Mutating a nanobody against precorrin-2 dehydrogenase

Precorrin-2 dehydrogenase is a bacterial enzyme of the pathway that makes siroheme. The site studied here was a mostly helical surface with adjoining loops, where charged and polar side chains lay among small nonpolar ones. The binder was a nanobody (VHH) of 117 residues. Every structure and every effect of a mutation described below was computed, and none was measured.

Target sequence: MRYYPLLLDLKGKKCVVAGGGRVAQRKVKSLLKAKARVWVISPDLTNGLGKLKRKKSILHIKSHYQAKYLNDAILVIAATSDEKINQAVACDAQAQGKLTNVVDAPRLSNFIVPSSIHKGDLIISISTNGKAPALSKRIRKDLNKLLIPRYAKFLKRLKAIRNDLQQRCAKPNLRRMLMHCLVNAKIPQEKILR

Starting nanobody: QVQLVESGGGLVQAGGSLRLSCAASGITISSYSMAWYRQDPGKQRALVARISSSGYTWYDDSVKGRFTISRDNAKNTVHLQMNSLKPEDTAVYYCNAFDVKTGADYWGQGTQVTVSS

Predicted starting complex, target first:
Amino acid sequence: MRYYPLLLDLKGKKCVVAGGGRVAQRKVKSLLKAKARVWVISPDLTNGLGKLKRKKSILHIKSHYQAKYLNDAILVIAATSDEKINQAVACDAQAQGKLTNVVDAPRLSNFIVPSSIHKGDLIISISTNGKAPALSKRIRKDLNKLLIPRYAKFLKRLKAIRNDLQQRCAKPNLRRMLMHCLVNAKIPQEKILR
Amino acid sequence: QVQLVESGGGLVQAGGSLRLSCAASGITISSYSMAWYRQDPGKQRALVARISSSGYTWYDDSVKGRFTISRDNAKNTVHLQMNSLKPEDTAVYYCNAFDVKTGADYWGQGTQVTVSS
């Protein structure tokens, strides 16, 4: 397997999206959920991106792409309609050691974004190594219906229980053991298998 | 009138080397993103290597470690050093000049590279 799975802490980090279309809008919204500082480089924006600009949720540079806009970015997404602009973005970004994704061009990218489910503090990510996106989407749908509501509710309760144990029990190993027992005792096994 | 003229193609045995050159006229390549593409019969042109106006390079995985793209802005030329050639490298190779700011897009006529077993 060539891909290493990880969760990136993008809070307050500069992320650049080249492009202002609907694909760029989806990528921008995803980065904003991670609380990144998002720059959008495009002559034009969709209405949705325009709203984000007016809210000052993004920095919009109304211009064609230039390499200087990548300065200090940790992550770059090329999502323009022009393949040669996307190739130039990838070339500049990768040479500077940045995380680079070109939409629909894995050969120009050094990372991929899996299909993910987010319920409260629970994150589940599904990847088929980029080979079967439709299967990843179906698996995501099935897990969302079958498992996620149960685990997300339980996770909220575990956080409260853990806080209570920290106040009432000073032994970290005992707290860890008790949390393990509670997790294994509280989730009905029979419904997970169905 | 903008022209890109490729040279240096030809026939070579597997394991050999070729150096492709692209001479530009009618533009000054220093502000251009320069690239080499290849085309197999019946297929679309595919990017092989790119060098930005700032000198940053990118290579397709199939040629990494074997090919080196370079630019000489003073001579207004771009080169592709092709080492450890394989029969799979056989194709027509095209020089491309692209201005990211304006969208200007120029192509050469291509040069044949043939690698025999």

Residues are numbered sequentially along each chain, without an antibody numbering scheme.

In the starting model, the binder's R50 in CDR2 and Y37 in the framework hydrogen-bonded to target Q87, with L47 resting against the same residue. Further along CDR2, S52 hydrogen-bonded to target D92, Y56 lay against D92, A95 and Q96, and W58 covered C91 and L108. From CDR3, F98 sat on target K84 and I85, V100 on Y65, and K101 on Q66. Salt bridges joined binder D60 to target R107 and binder D105 to target K84, which framework W107 also touched. This sequence was the initial working design, and each mutant was built from the working design of the moment and compared with it.

The W58Y + V100I + K101E mutant severely compromised predicted affinity for the target. It had no reliable modelled pose, so its new contacts could not be read. The mutations shrank the aromatic ring over target C91 and L108, lengthened the side chain against Y65, and reversed the charge beside Q66. Any of these could have been responsible, and none was kept.

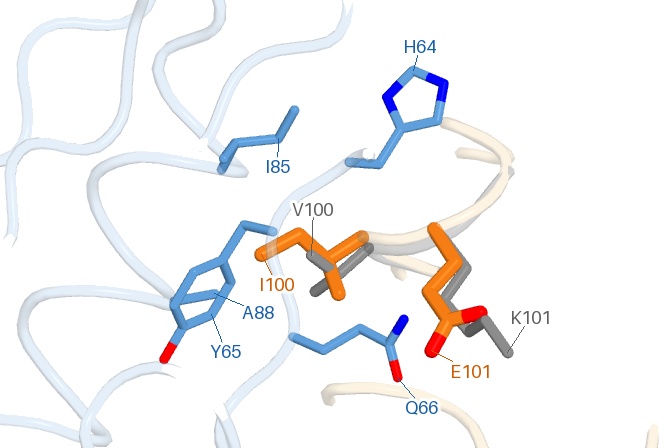
V100I and K101E laid onto the earlier pose near target Y65, Q66 and I85, with old side chains gray, new ones orange and target residues blue. Only one of the repeated predictions is pictured each time, with dashes for its possible hydrogen bonds; the discussion ignores those that don't recur across predictions.

With Y56V + T57A + D105W, predicted affinity fell sharply, and again no dependable pose emerged. Valine offered much less surface than the tyrosine that had spanned target D92, A95 and Q96, and tryptophan could not replace the salt bridge from binder D105 to target K84. Binder T57 had only grazed target C91. The first two losses were plausible causes, although the triple mutant could not separate them.

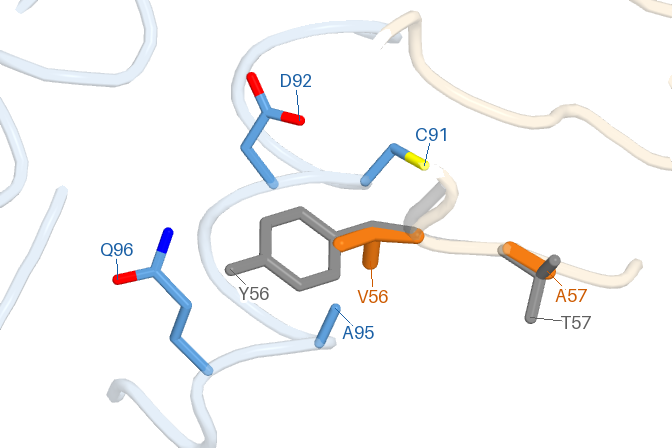
Y56V and T57A superimposed on the earlier pose, with target C91, D92, A95 and Q96.

According to the prediction, S33Y + W58V + G103Q made the binder much better at holding the target. Neither S33 in CDR1 nor G103 in CDR3 had made a steady contact. Now Y33 lay against target A88 and D92 and hydrogen-bonded to D92, while Q103 reached target H64. V58 still touched C91 and L108, so a small branched side chain could serve where tryptophan had been. The gain probably reflected the added contact surface, but this mutant alone could not apportion the credit. It became the working design.

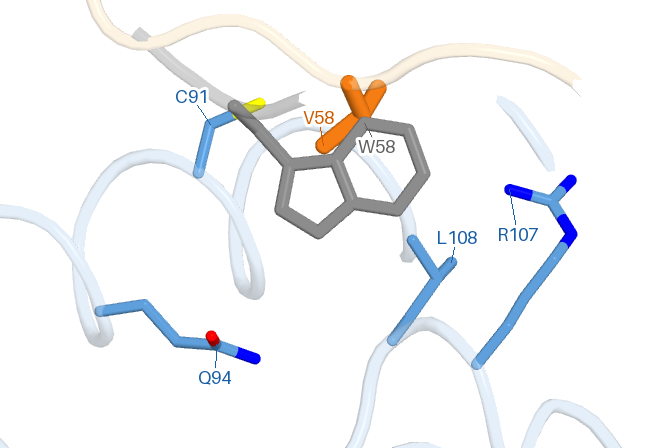
W58V beside target C91, Q94, R107 and L108.

The Y33N + R50E + K101F combination was predicted to weaken binding greatly, and the model could not place this binder with confidence. Asparagine removed the ring that had lain on target A88 and D92. Glutamate replaced the arginine bonded to target Q87 with a shorter side chain of opposite charge, and phenylalanine put a rigid, nonpolar ring beside the polar Q66. Their separate effects were unknown, and the working design stayed as it was.

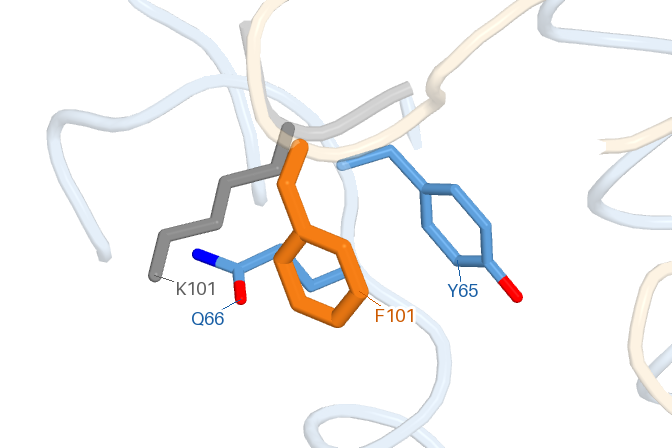
K101F placed on the earlier pose, next to target Y65 and Q66.

V100L on its own lowered predicted affinity by a wide margin. Leucine still touched target Y65, as valine had, and binder Q103 even gained a hydrogen bond to H64, but binder F98 lost its contact with target I85. The longer side chain may have nudged CDR3 out of its fit, although the contacts did not fully explain so large a drop. Even a conservative exchange could be costly, and valine was retained.

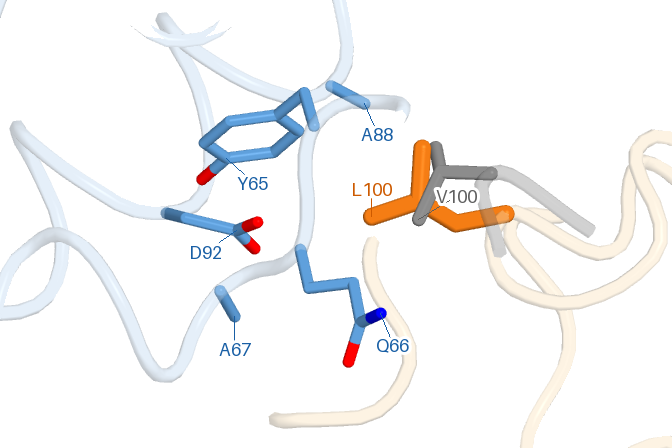
V100L with target Y65, Q66, A67, A88 and D92.

In the prediction, S54G left the binder better at holding the target. Neither serine nor glycine made a steady contact from this CDR2 position, so the contacts offered no explanation. Glycine can adopt backbone angles that are unfavorable for other residues, and it may have let the loop turn more easily. S54G joined the working design.

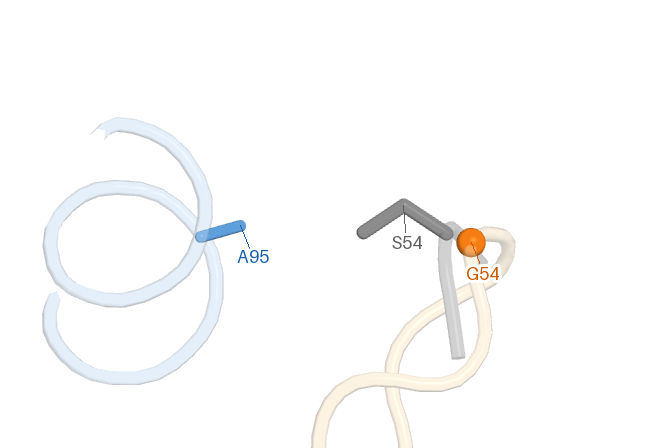
S54G in the vicinity of target A95.

The Y33W + R50L + D105S mutant strongly reduced computed affinity and gave no trustworthy pose. In the working design, Y33 hydrogen-bonded to target D92, R50 lay against K84 and Q87 and hydrogen-bonded to Q87, and D105 paired with the charge of K84. Tryptophan lacked the tyrosine hydroxyl, leucine had no side-chain donor, and serine carried no charge. With these polar interactions disturbed together, no single mutation could be blamed, and all were discarded.

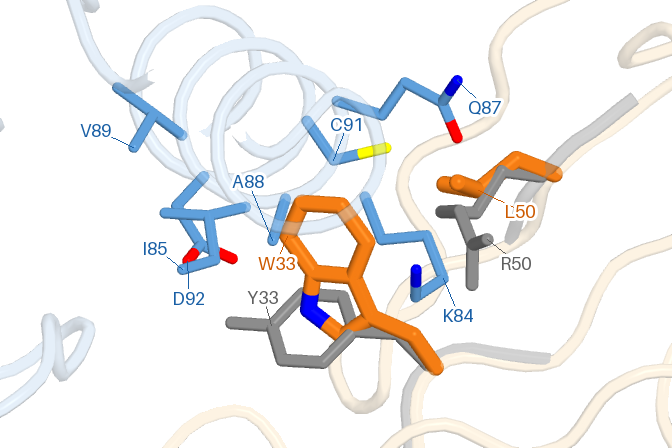
Y33W and R50L overlaid on the earlier pose, with target residues including K84, Q87, A88 and D92.

Y56L brought a steep fall in predicted affinity. The binder's tyrosine had been resting on target A95, and with leucine in its place the model found no convincing pose. That modest contact hardly accounted for the effect. A broad, flat ring may have been needed to cover the helix or to support CDR2, which would also fit the earlier result with the mutant containing Y56V. Tyrosine stayed.

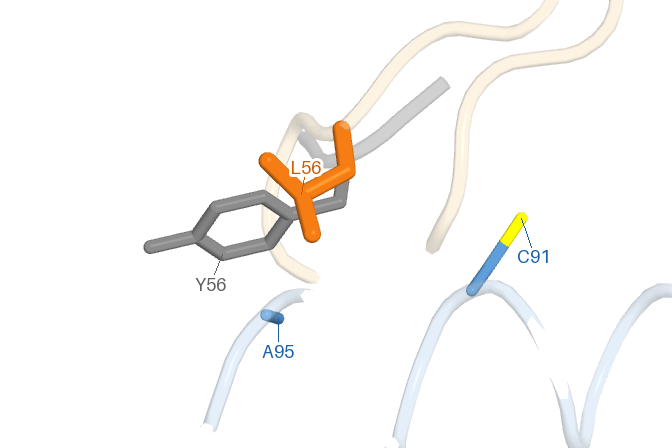
Y56L near target C91 and A95.

According to the model, R50Y made the binder worse at holding the target. Tyrosine lay against target Q87 and C91, but lost arginine's hydrogen bond to Q87 and its contact with K84. Binder Y37 and L47 also let go of Q87, and V58 of C91. New hydrogen bonds from binder N96 to target K84 and from Q103 to H64, plus a contact between V100 and I85, did not make up the difference. The long, flexible arginine seemed to hold together the group of residues around Q87, and it was kept.

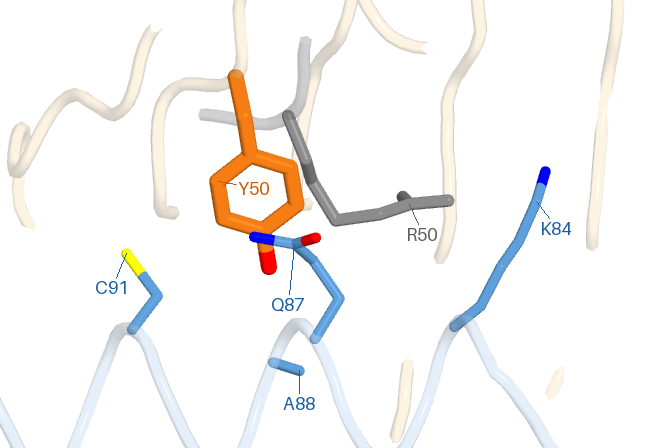
R50Y among target K84, Q87, A88 and C91.

The Y33F + V58L + N96K mutations badly compromised predicted affinity, leaving the pose unresolved. Phenylalanine kept the ring at position 33 but could not hydrogen-bond to target D92. Leucine added bulk where valine had fitted against target A90, C91 and L108. In CDR3, N96 had only brushed target K84, and lysine there would have brought like charges together. Each was a possible liability, and the working design was left unchanged.

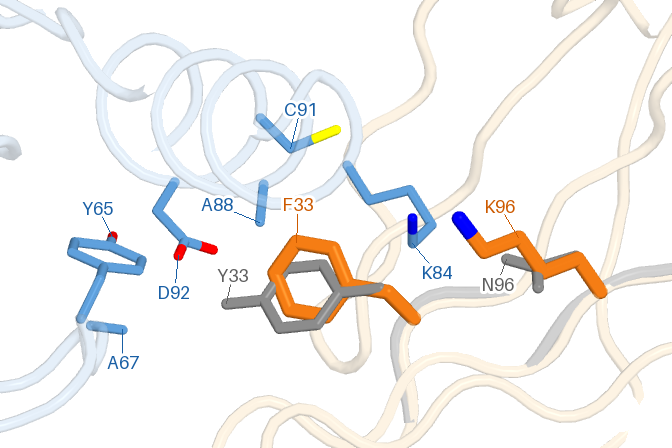
Y33F and N96K mapped onto the earlier pose, with target residues including K84, A88 and D92.

Taken alone, Y33W lowered predicted affinity drastically, and no reliable pose remained. The larger indole may have been unable to fit where tyrosine lay on target A88 and D92, or to offer its hydrogen-bond donor in the same place. This mutation was therefore enough to account for the result of the earlier triple mutant that contained it, which in turn said little about R50L or D105S. Y33 was retained.

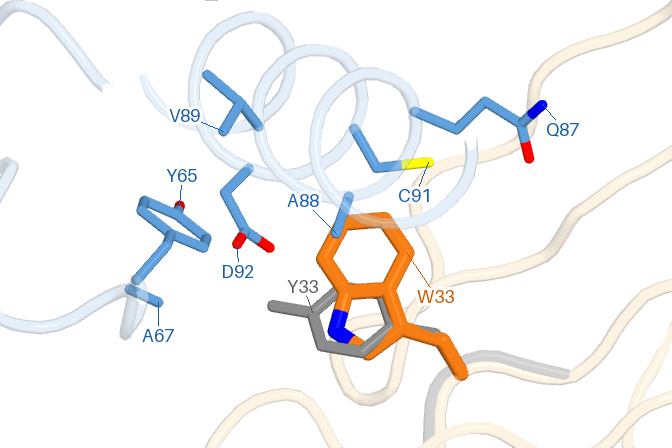
Y33W set on the earlier pose, with target residues including Y65, A88, C91 and D92.

By the prediction, Q103Y left the binder with a weaker hold on the target. Tyrosine preserved glutamine's contact with target H64 and added one with I85, while binder V100 gained contact with I85 and W107 with K84. These additions did not explain the decline, and they showed that more contacts need not mean a better design. The flexible amide may simply have suited this spot better than a rigid ring, so Q103 stayed.

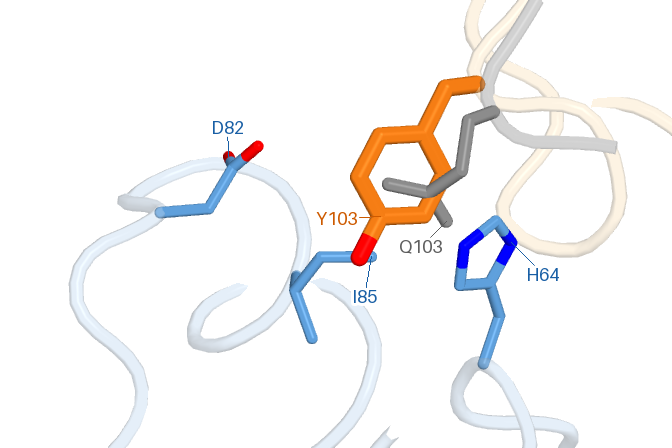
Q103Y alongside target H64, D82 and I85.

The T57A mutation boosted predicted affinity for the target. Threonine had only skimmed target C91, and alanine made no steady contact, but the neighboring binder residue Y56 now reached C91 and Q94. Trimming position 57 probably allowed that ring to settle more fully against the helix. T57A had appeared earlier with Y56V and D105W, a reminder that a poor combination can conceal a useful mutation. It was added to the working design.

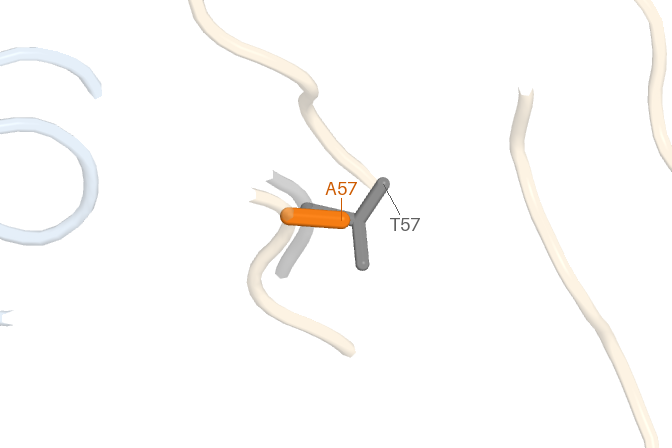
T57A, with no target residue close enough to be drawn.

Reverting position 33 with Y33S lowered predicted affinity. Serine made only glancing contact with target A88, and both the packing and the hydrogen bond to D92 disappeared. This isolated a contribution from the tyrosine, which remained in the working design. Serine cost less than tryptophan had, suggesting that an underfilled space was easier to tolerate here than an overfilled one.

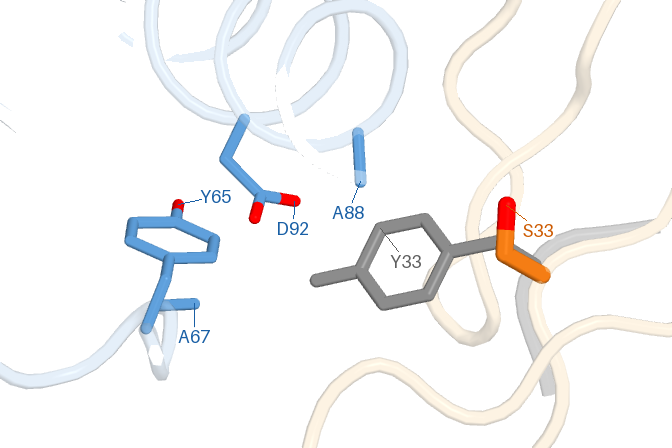
Y33S facing target Y65, A67, A88 and D92.

According to the prediction, S52F + K101Q + Q103Y made the binder far worse at holding the target, and its pose was uncertain. Binder S52 by then lay at the edge of contact with target C91 and D92, where phenylalanine might have been too bulky. K101Q removed the charge beside target Q66, and Q103Y, next to H64, had already been unfavorable alone. The larger drop suggested a further cost from one or both of its companions, and none was adopted.

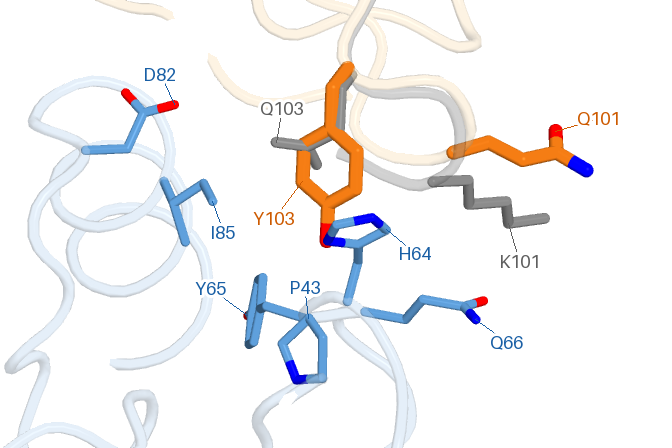
Q103Y and K101Q laid over the earlier pose, with target residues including H64, Y65, Q66 and I85.

The best design overall carried S33Y + S54G + T57A + W58V + G103Q. It was predicted to bind far better than the starting nanobody, and its interface was modelled with confidence.

Final nanobody: QVQLVESGGGLVQAGGSLRLSCAASGITISSYYMAWYRQDPGKQRALVARISSGGYAVYDDSVKGRFTISRDNAKNTVHLQMNSLKPEDTAVYYCNAFDVKTQADYWGQGTQVTVSS

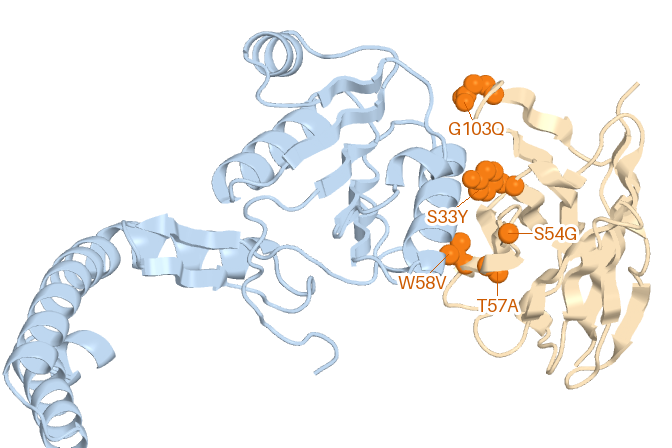
The whole final complex, with the target pale blue, the binder pale orange and side chains that differ from the start shown as orange spheres.

The predictions favored a binder that met the target's helical face with tyrosines at positions 33 and 56, the first covering A88 and hydrogen-bonding to D92, the second lying across C91, Q94 and A95. They favored arginine at 50, bonded to target Q87 and supported by binder Y37 and L47. In CDR2 they preferred glycine at 54 and alanine at 57, and accommodated valine at 58 against target A90, C91 and L108. In CDR3 they preferred valine at 100 against target Y65 and glutamine at 103 against H64. The best model also kept binder F98 on target K84 and I85, K101 on Q66, and the salt bridges from D60 to R107 and D105 to K84, although none of these was tested alone. The changes to avoid, by these predictions, were a much larger or smaller residue at 33, leucine at 56 or 100, and tyrosine at 50 or 103.